# Substitutions in a nanobody designed against a KTSC domain-containing protein

The target is a KTSC domain-containing protein from Bradyrhizobium.

Target sequence: MSHAQMSQAYVIEVSDRTAGIVVSDNRGFCFFSSDRAFDGLDGGYFGSARAAERAVRALLQQRRPAS

Starting nanobody binder, numbered sequentially along the chain: QVQLQESGGGLVQAGGSLRLSCAASGTVSNIVLSGWYRQAPGKQREWVAGISRGGRLNYADFVKGRFTISRDNAKNTVFLQMNSLKPEDTAVYYCNRYILRSGRAYEPWGKGTQVTVSS

This is the structural model for those sequences.
């Protein structure tokens, strides 16, 4: 356990890349981006941390270059 | 590593205003979200407002436009302007930061500042 107490936050990490956190409230899980690549999802609400993780992973896959 | 200090609480009559401040010192990098929470006696701590890395503002439903979160990046300080205060807003108000470093999150908290709203 780190010296900071975690409350309602969960780290979102995909493909060894940290994308941000989700914070739960009575409306669901709100994503906050830590990397510009994921800013398009910033402030979005999801039904679970896994749903946010799937959206982050899908965004990464959309950025695959043809070359 | 990050130390937070709230100020600006006090006693105010219903309908009044207060401005809370939360100054951060120490290593103040990699902050993803800065937030305000509150806890009234006998209740669970509840989220009030947040400001993201990019400046996006979020508020709990009970705020209903009465509170405004803002920040001054040069001073590493986050503010909560509280207007139209109600007795139901009486609580200890805490600030925090969500910090991501090396894939780990930690969540420093301030000591809290008392807000008391009399009827």
């Amino acid at each position: 356990m780190s010296h900071a107490q975690m409350s309602q936050a969960y780290v979102i990490e995909v493909s060894d890349r940290t994308a941000g956190i989700v914070v739960s409230d009575n409306r669901g899980f709100c994503f906050f981006s830590s990397d510009r690549a994921f800013d398009g999802l910033d402030g979005g609400y999801f039904g679970s941390a896994r749903a946010a993780e799937r959206a982050v992973r899908a965004l990464l896959q959309q950025r695959r270059p043809a070359s | 590593q990050v130390q937070l200090q709230e100020s600006g609480g006090g006693l105010v009559q219903a309908g009044g205003s207060l401005r809370l401040s939360c100054a951060a010192s120490g290593t103040v990098s990699n902050i993803v979200l800065s937030g305000w929470y509150r806890q009234a006696p006998g209740k669970q701590r509840e989220w009030v407002a947040g400001i993201s890395r990019g400046g996006r503002l979020n508020y709990a439903d009970f705020v209903k436009g009465r509170f405004t979160i803002s920040r001054d990046n040069a001073k590493n300080t986050v503010f909560l302007q509280m207007n139209s205060l109600k007795p139901e807003d009486t609580a200890v108000y805490y600030c925090n930061r969500y910090i991501l470093r090396s894939g780990r999150a930690y969540e420093p908290w301030g000591k809290g500042t008392q807000v008391t709203v009399s009827s």

All structures and effects on binding described here are computed predictions, not laboratory measurements.

1. If the binder is changed from G to I at position 54 and from L to I at position 100, binding is predicted to be better. In CDR2, I54 rests against target D42, where glycine had no stable contact. In CDR3, I100 keeps target G20 and I21 and exchanges V11 for T18. The binder shifts, and its R56 gains a hydrogen bond to the target D42 backbone. Either substitution could be responsible, and both enter the parent sequence.

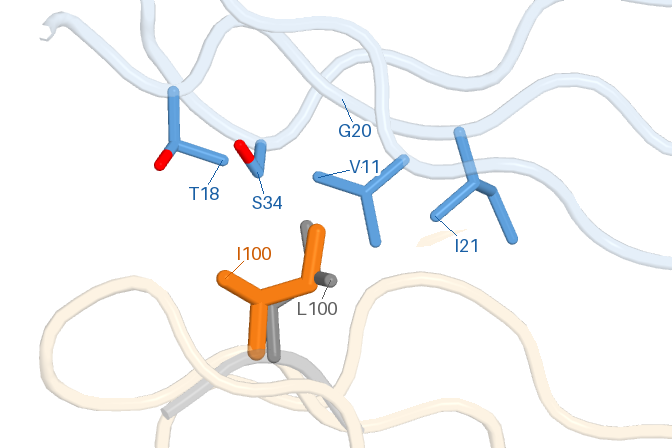
L to I at position 100, with the old side chain in gray, the new one in orange and target V11, T18, G20, I21 and S34 in blue. These views use one predicted model apiece and draw its polar contacts as dashes; the discussion ignores those that don't recur across predictions.

2. Bearing I to T at position 31, the binder is expected to bind more strongly. Neither side chain at this CDR1 position touches the target consistently, so the contacts do not explain the gain. T31 is carried forward.

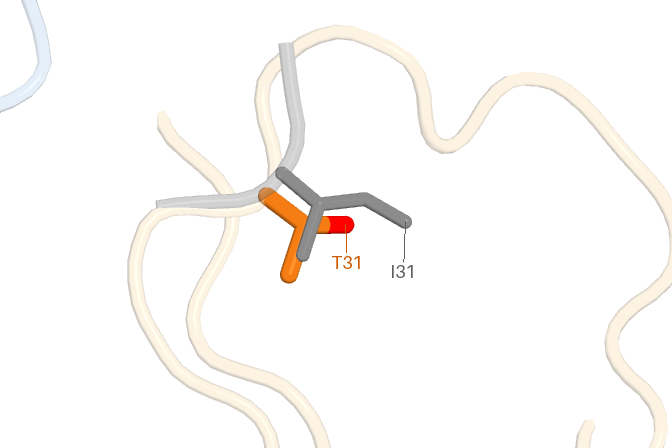
I to T at position 31, with no target residue close enough to draw.

3. Put simply, I to Q at position 100 makes the modelled binder stick far less tightly. Glutamine hydrogen bonds to target T18 but gives up G20 and I21. The binder moves, bringing its L33, W47 and N58 against target I21, D25 and F32, respectively. These additions apparently cannot replace the lost nonpolar packing, and the parent sequence keeps I100.

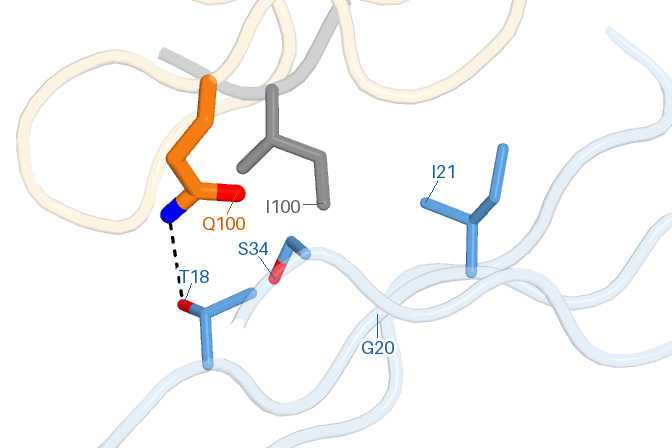
I to Q at position 100, beside target T18, G20, I21 and S34.

4. With S to K at position 52 and E to F at position 107, predicted binding falls far behind that of the parent sequence. In CDR2, K52 still meets target F32 and replaces serine's hydrogen bond to target D42 with a salt bridge. In CDR3, F107 lies against target A9, whereas glutamate only grazed M6 and S7. Binder R56 loses both its salt bridge and its hydrogen bond to D42, suggesting that lysine competes for the same partner, although F107 may share the blame. Neither substitution is kept.

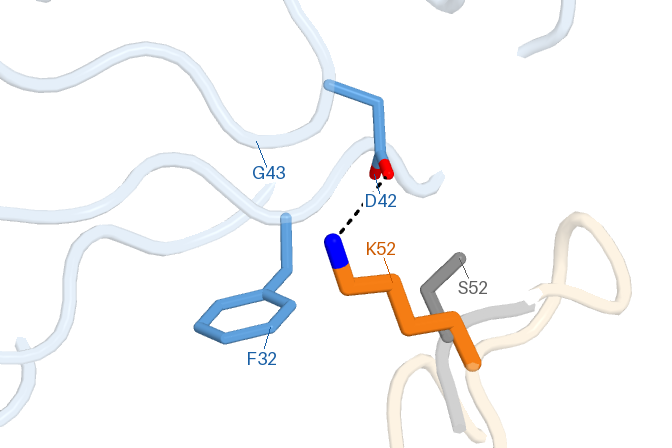
S to K at position 52, beside target F32, D42 and G43.

5. It would seem that L to F at position 33 leaves predicted affinity lower. Both side chains at this CDR1 position pack against target F32, so the contacts offer no clear cause, though the larger, rigid ring may fit less well. L33 stays.

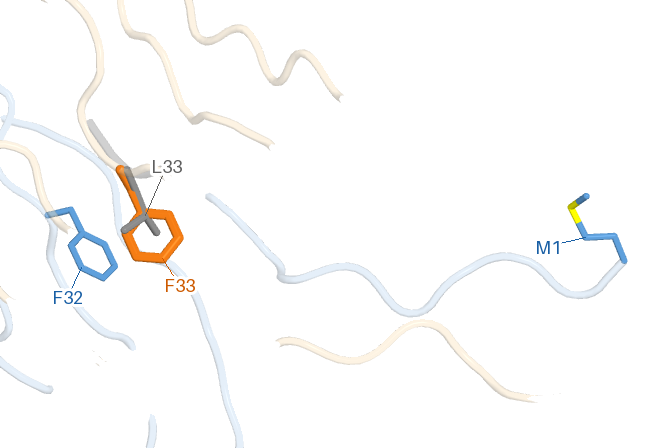
L to F at position 33, with target M1 and F32.

6. If A to L at position 105 were introduced, binding would be expected to improve. Alanine in this part of CDR3 only brushes target A9, V11 and I21, while leucine settles against A9. The longer side chain plausibly covers nonpolar surface that a methyl group can hardly reach. L105 joins the parent sequence.

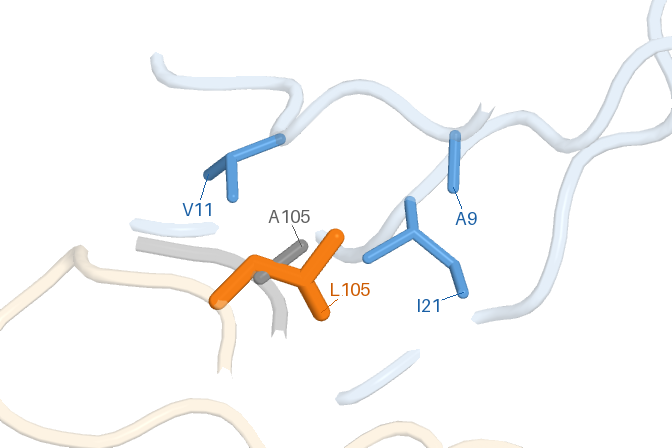
A to L at position 105, beside target A9, V11 and I21.

7. If R to S at position 104 is introduced, computed binding is comparable to that of the parent sequence. Both residues make only glancing contact with target V11, so this CDR3 arginine appears to contribute little through its length or charge. The substitution is not adopted.

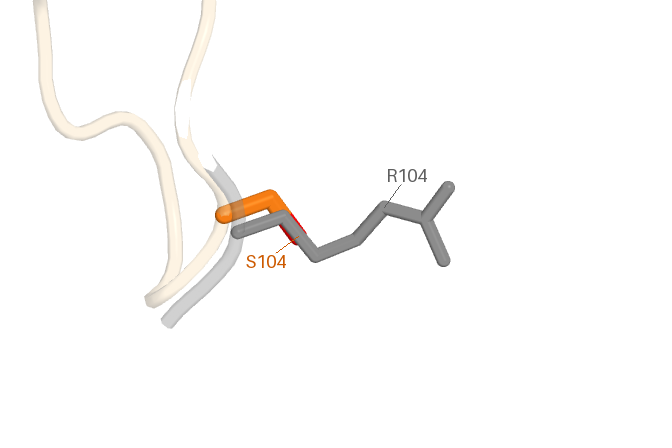
R to S at position 104, with no target residue near enough to show.

8. Bearing I to R at position 54 and I to A at position 100, the binder is predicted to bind much less strongly. R54 keeps target D42 and adds packing and a salt bridge with D39, but A100 merely skims target V11, T18 and I21. Binder S52 and R56 lose their hydrogen bonds to target D42, while R56 picks up target F32. Lost packing at position 100 would agree with variant 3, but the two effects cannot be separated. The parent sequence is unchanged.

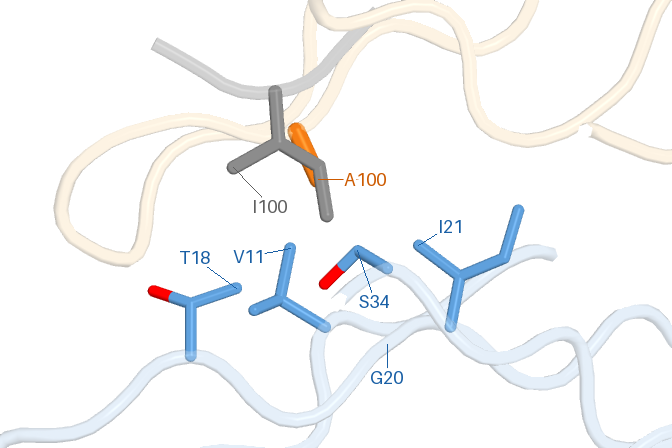
I to A at position 100, with target V11, T18, G20, I21 and S34.

9. In short, R to L at position 104 leaves the modelled binder sticking about as tightly as before. Arginine's marginal contact with target V11 disappears, and leucine finds no lasting partner. As in variant 7, the position seems peripheral, and R104 remains.

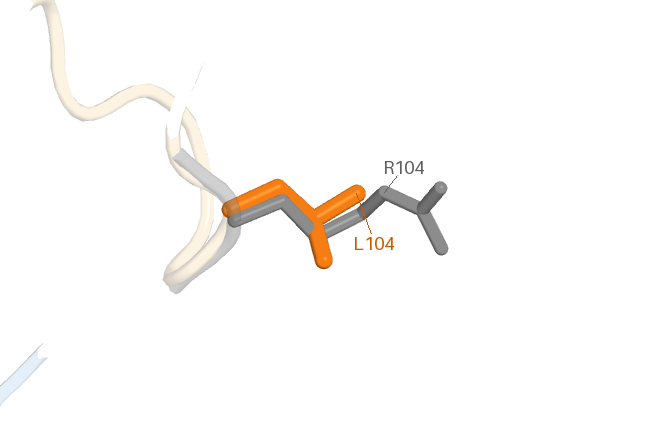
R to L at position 104, with no target residue within drawing range.

10. For the variant with I to G at position 54 and L to F at position 105, predicted binding trails that of the parent sequence by a wide margin. Glycine gives up the packing against target D42, and binder S52 loses its hydrogen bond to that residue. F105 contacts target V11 and I21 in place of A9. A looser hold on D42, a poorly fitting ring or both could account for the loss. Both substitutions are discarded.

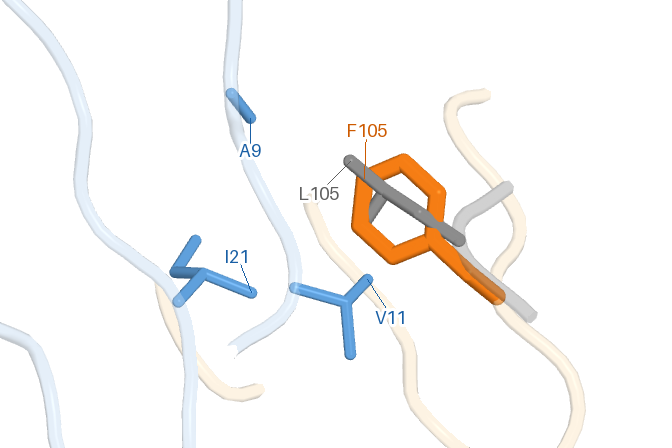
L to F at position 105, beside target A9, V11 and I21.

11. It would seem that R to T at position 56, together with Y to F at position 59, leaves computed affinity higher. In CDR2, T56 makes a hydrogen bond to target D42 in place of arginine's packing, salt bridge and bond to the D42 backbone. F59 hydrogen bonds through its own backbone to target R27, where tyrosine had no stable contact. Binder N58 gains hydrogen bonds to target R27 and Y45, and framework D61 recovers the salt bridge to R27 that it had at the start. This wider polar network may outweigh the lost arginine contacts, though neither substitution can be credited alone. Both are carried forward.

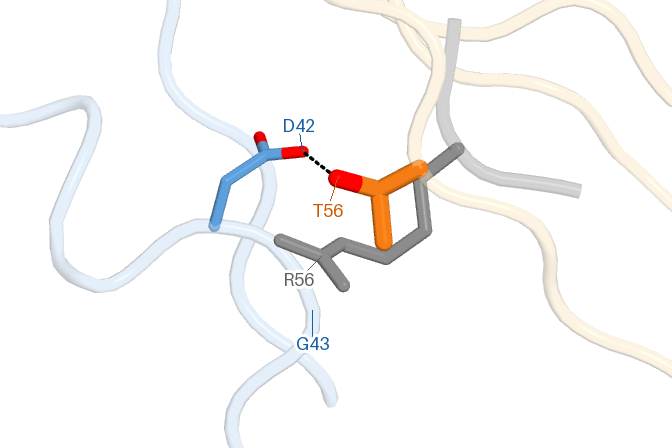
R to T at position 56, beside target D42 and G43.

12. If G to N at position 103 were introduced, predicted binding would be essentially untouched. Glycine in CDR3 scarcely reaches target V11 and T18, whereas asparagine hydrogen bonds to E13 and T18. These bonds may do little more than replace bonds to water. The parent sequence keeps G103.

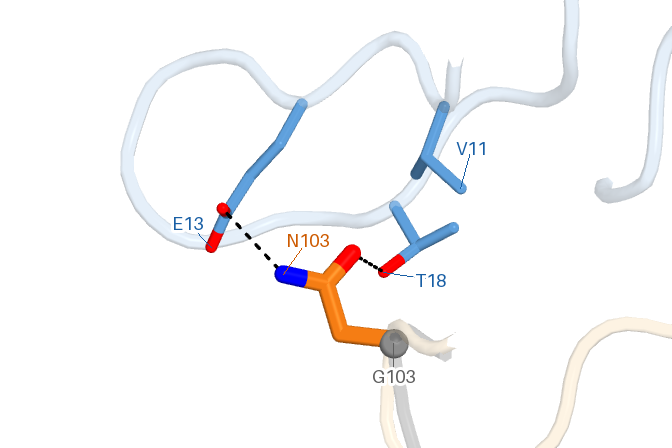
G to N at position 103, with target V11, E13 and T18.

13. If I to M at position 54 is introduced, binding is expected to be comparable. Isoleucine by now lies against both target D39 and D42, and methionine does the same. Either nonpolar side chain seems able to cover this surface, and I54 is retained.

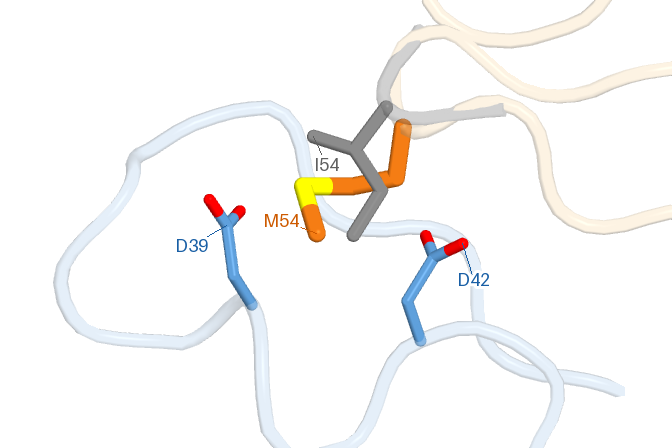
I to M at position 54, beside target D39 and D42.

14. Bearing G to D at position 103, the binder has about the same predicted affinity. Aspartate adds a hydrogen bond to target T18 that glycine lacks, but brings a negative charge close to target E13. The effects may cancel, or, given variant 12, both may simply be small. G103 again stays.

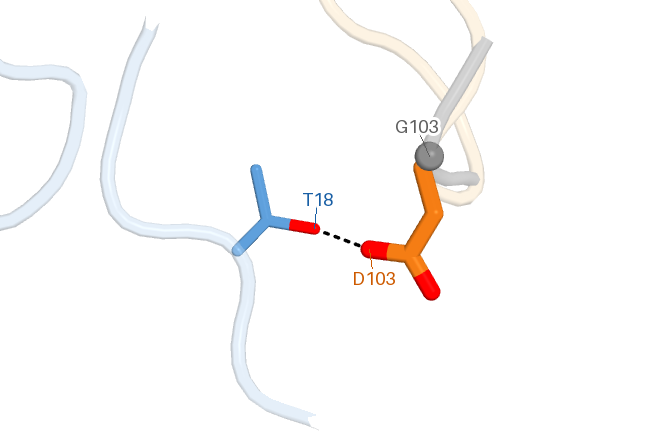
G to D at position 103, beside target T18.

15. Put simply, L to I at position 33 with I to K at position 100 makes the modelled binder stick much less tightly. I33 keeps target F32 and adds I21, while K100 trades packing against target T18, G20 and I21 for a hydrogen bond to the T18 backbone. The binder repositions, with its Y37 and R45 reaching target Q8 and its W47 reaching target V23. Binder V32 loses target I21, and binder R53 loses its hydrogen bonds to target S33. A charged residue on a largely nonpolar patch is a plausible cause, although I33 may contribute. Neither substitution is kept.

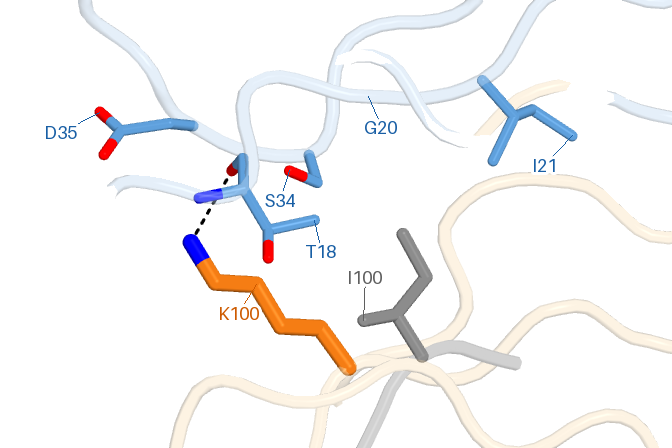
I to K at position 100, with target T18, G20, I21, S34 and D35.

16. With S to D at position 102, computed binding resembles that of the parent sequence. Neither residue at this CDR3 position has a persistent target contact, which is consistent with the added charge mattering little. S102 remains.

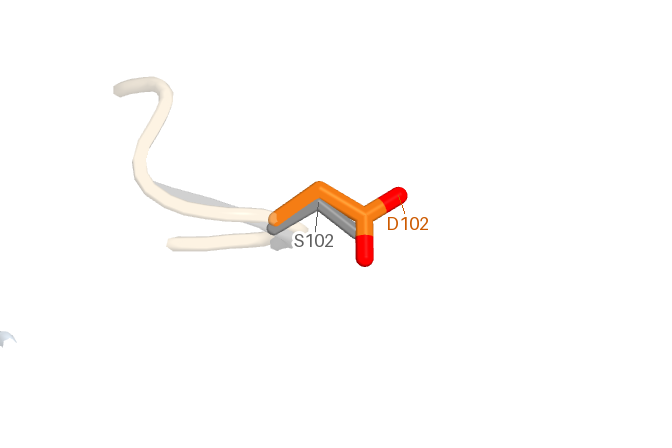
S to D at position 102, with no target residue close enough to draw.

17. It would seem that S to N at position 52 leaves predicted affinity lower. Like serine, asparagine touches target F32 and hydrogen bonds to D42, but its neighbors lose contacts. Binder R53 drops a hydrogen bond to target S33, binder I54 its packing against target D39, and binder T56 its hydrogen bond to target D42. The larger side chain may displace the surrounding loop, as lysine may also do in variant 4. S52 is retained.

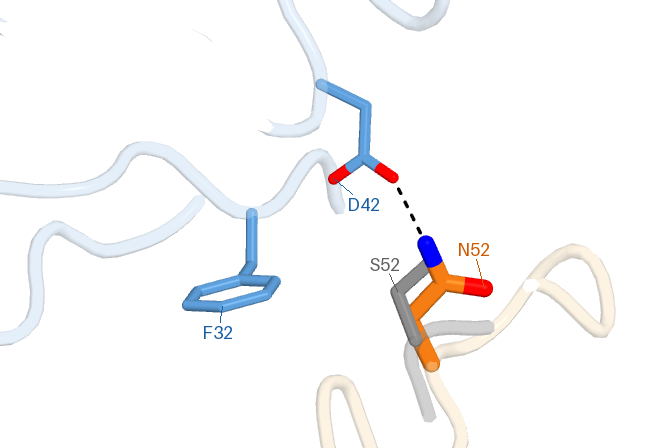
S to N at position 52, beside target F32 and D42.

The best design overall is variant 11, which carries T31, I54, T56, F59, I100 and L105. It is predicted to bind far better than the starting nanobody, and its interface is modelled with confidence.

Final sequence: QVQLQESGGGLVQAGGSLRLSCAASGTVSNTVLSGWYRQAPGKQREWVAGISRIGTLNFADFVKGRFTISRDNAKNTVFLQMNSLKPEDTAVYYCNRYIIRSGRLYEPWGKGTQVTVSS

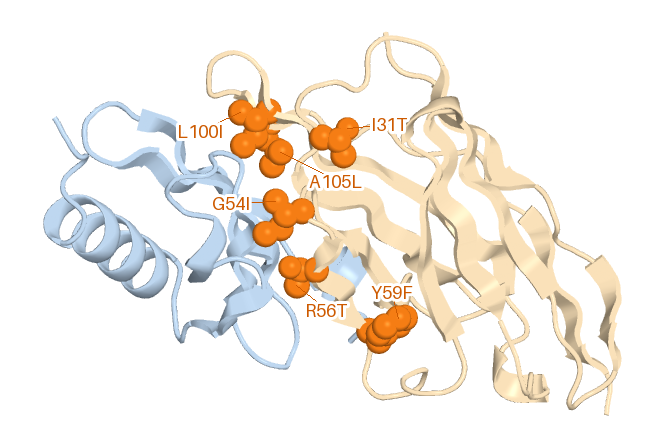
The final complex, with the target in pale blue, the binder in pale orange and the side chains that differ from the start as orange spheres.

The predictions favor a binder that covers the target's nonpolar strand surface with hydrophobic side chains of suitable size. Binder I100 lies on target T18, G20 and I21, and binder L105 on target A9, and a medium-sized aliphatic residue appears to suit each site. Leucine is likewise preferred to phenylalanine at binder position 33, against target F32. Binder V32 and Y98 complete this cover around target I21, although neither is varied.

Along the polar part of the site, the predictions favor a network of hydrogen bonds and salt bridges. The small hydroxyl side chains of binder S52 and T56 engage target D42, with isoleucine or methionine alongside at position 54. Binder R53 pairs with target D39 and bonds to target S33, while binder N58, D61 and the F59 backbone hold target R27.

The predictions argue most strongly against a polar, charged or very small residue at binder position 100, although only glutamine is tested alone. They also disfavor larger side chains at position 52, and glycine at 54 combined with phenylalanine at 105. The substitutions at positions 102 to 104 make little difference. An added hydrogen bond or salt bridge is not enough to raise predicted affinity, particularly when it comes at the cost of nonpolar packing or a neighbor's contacts.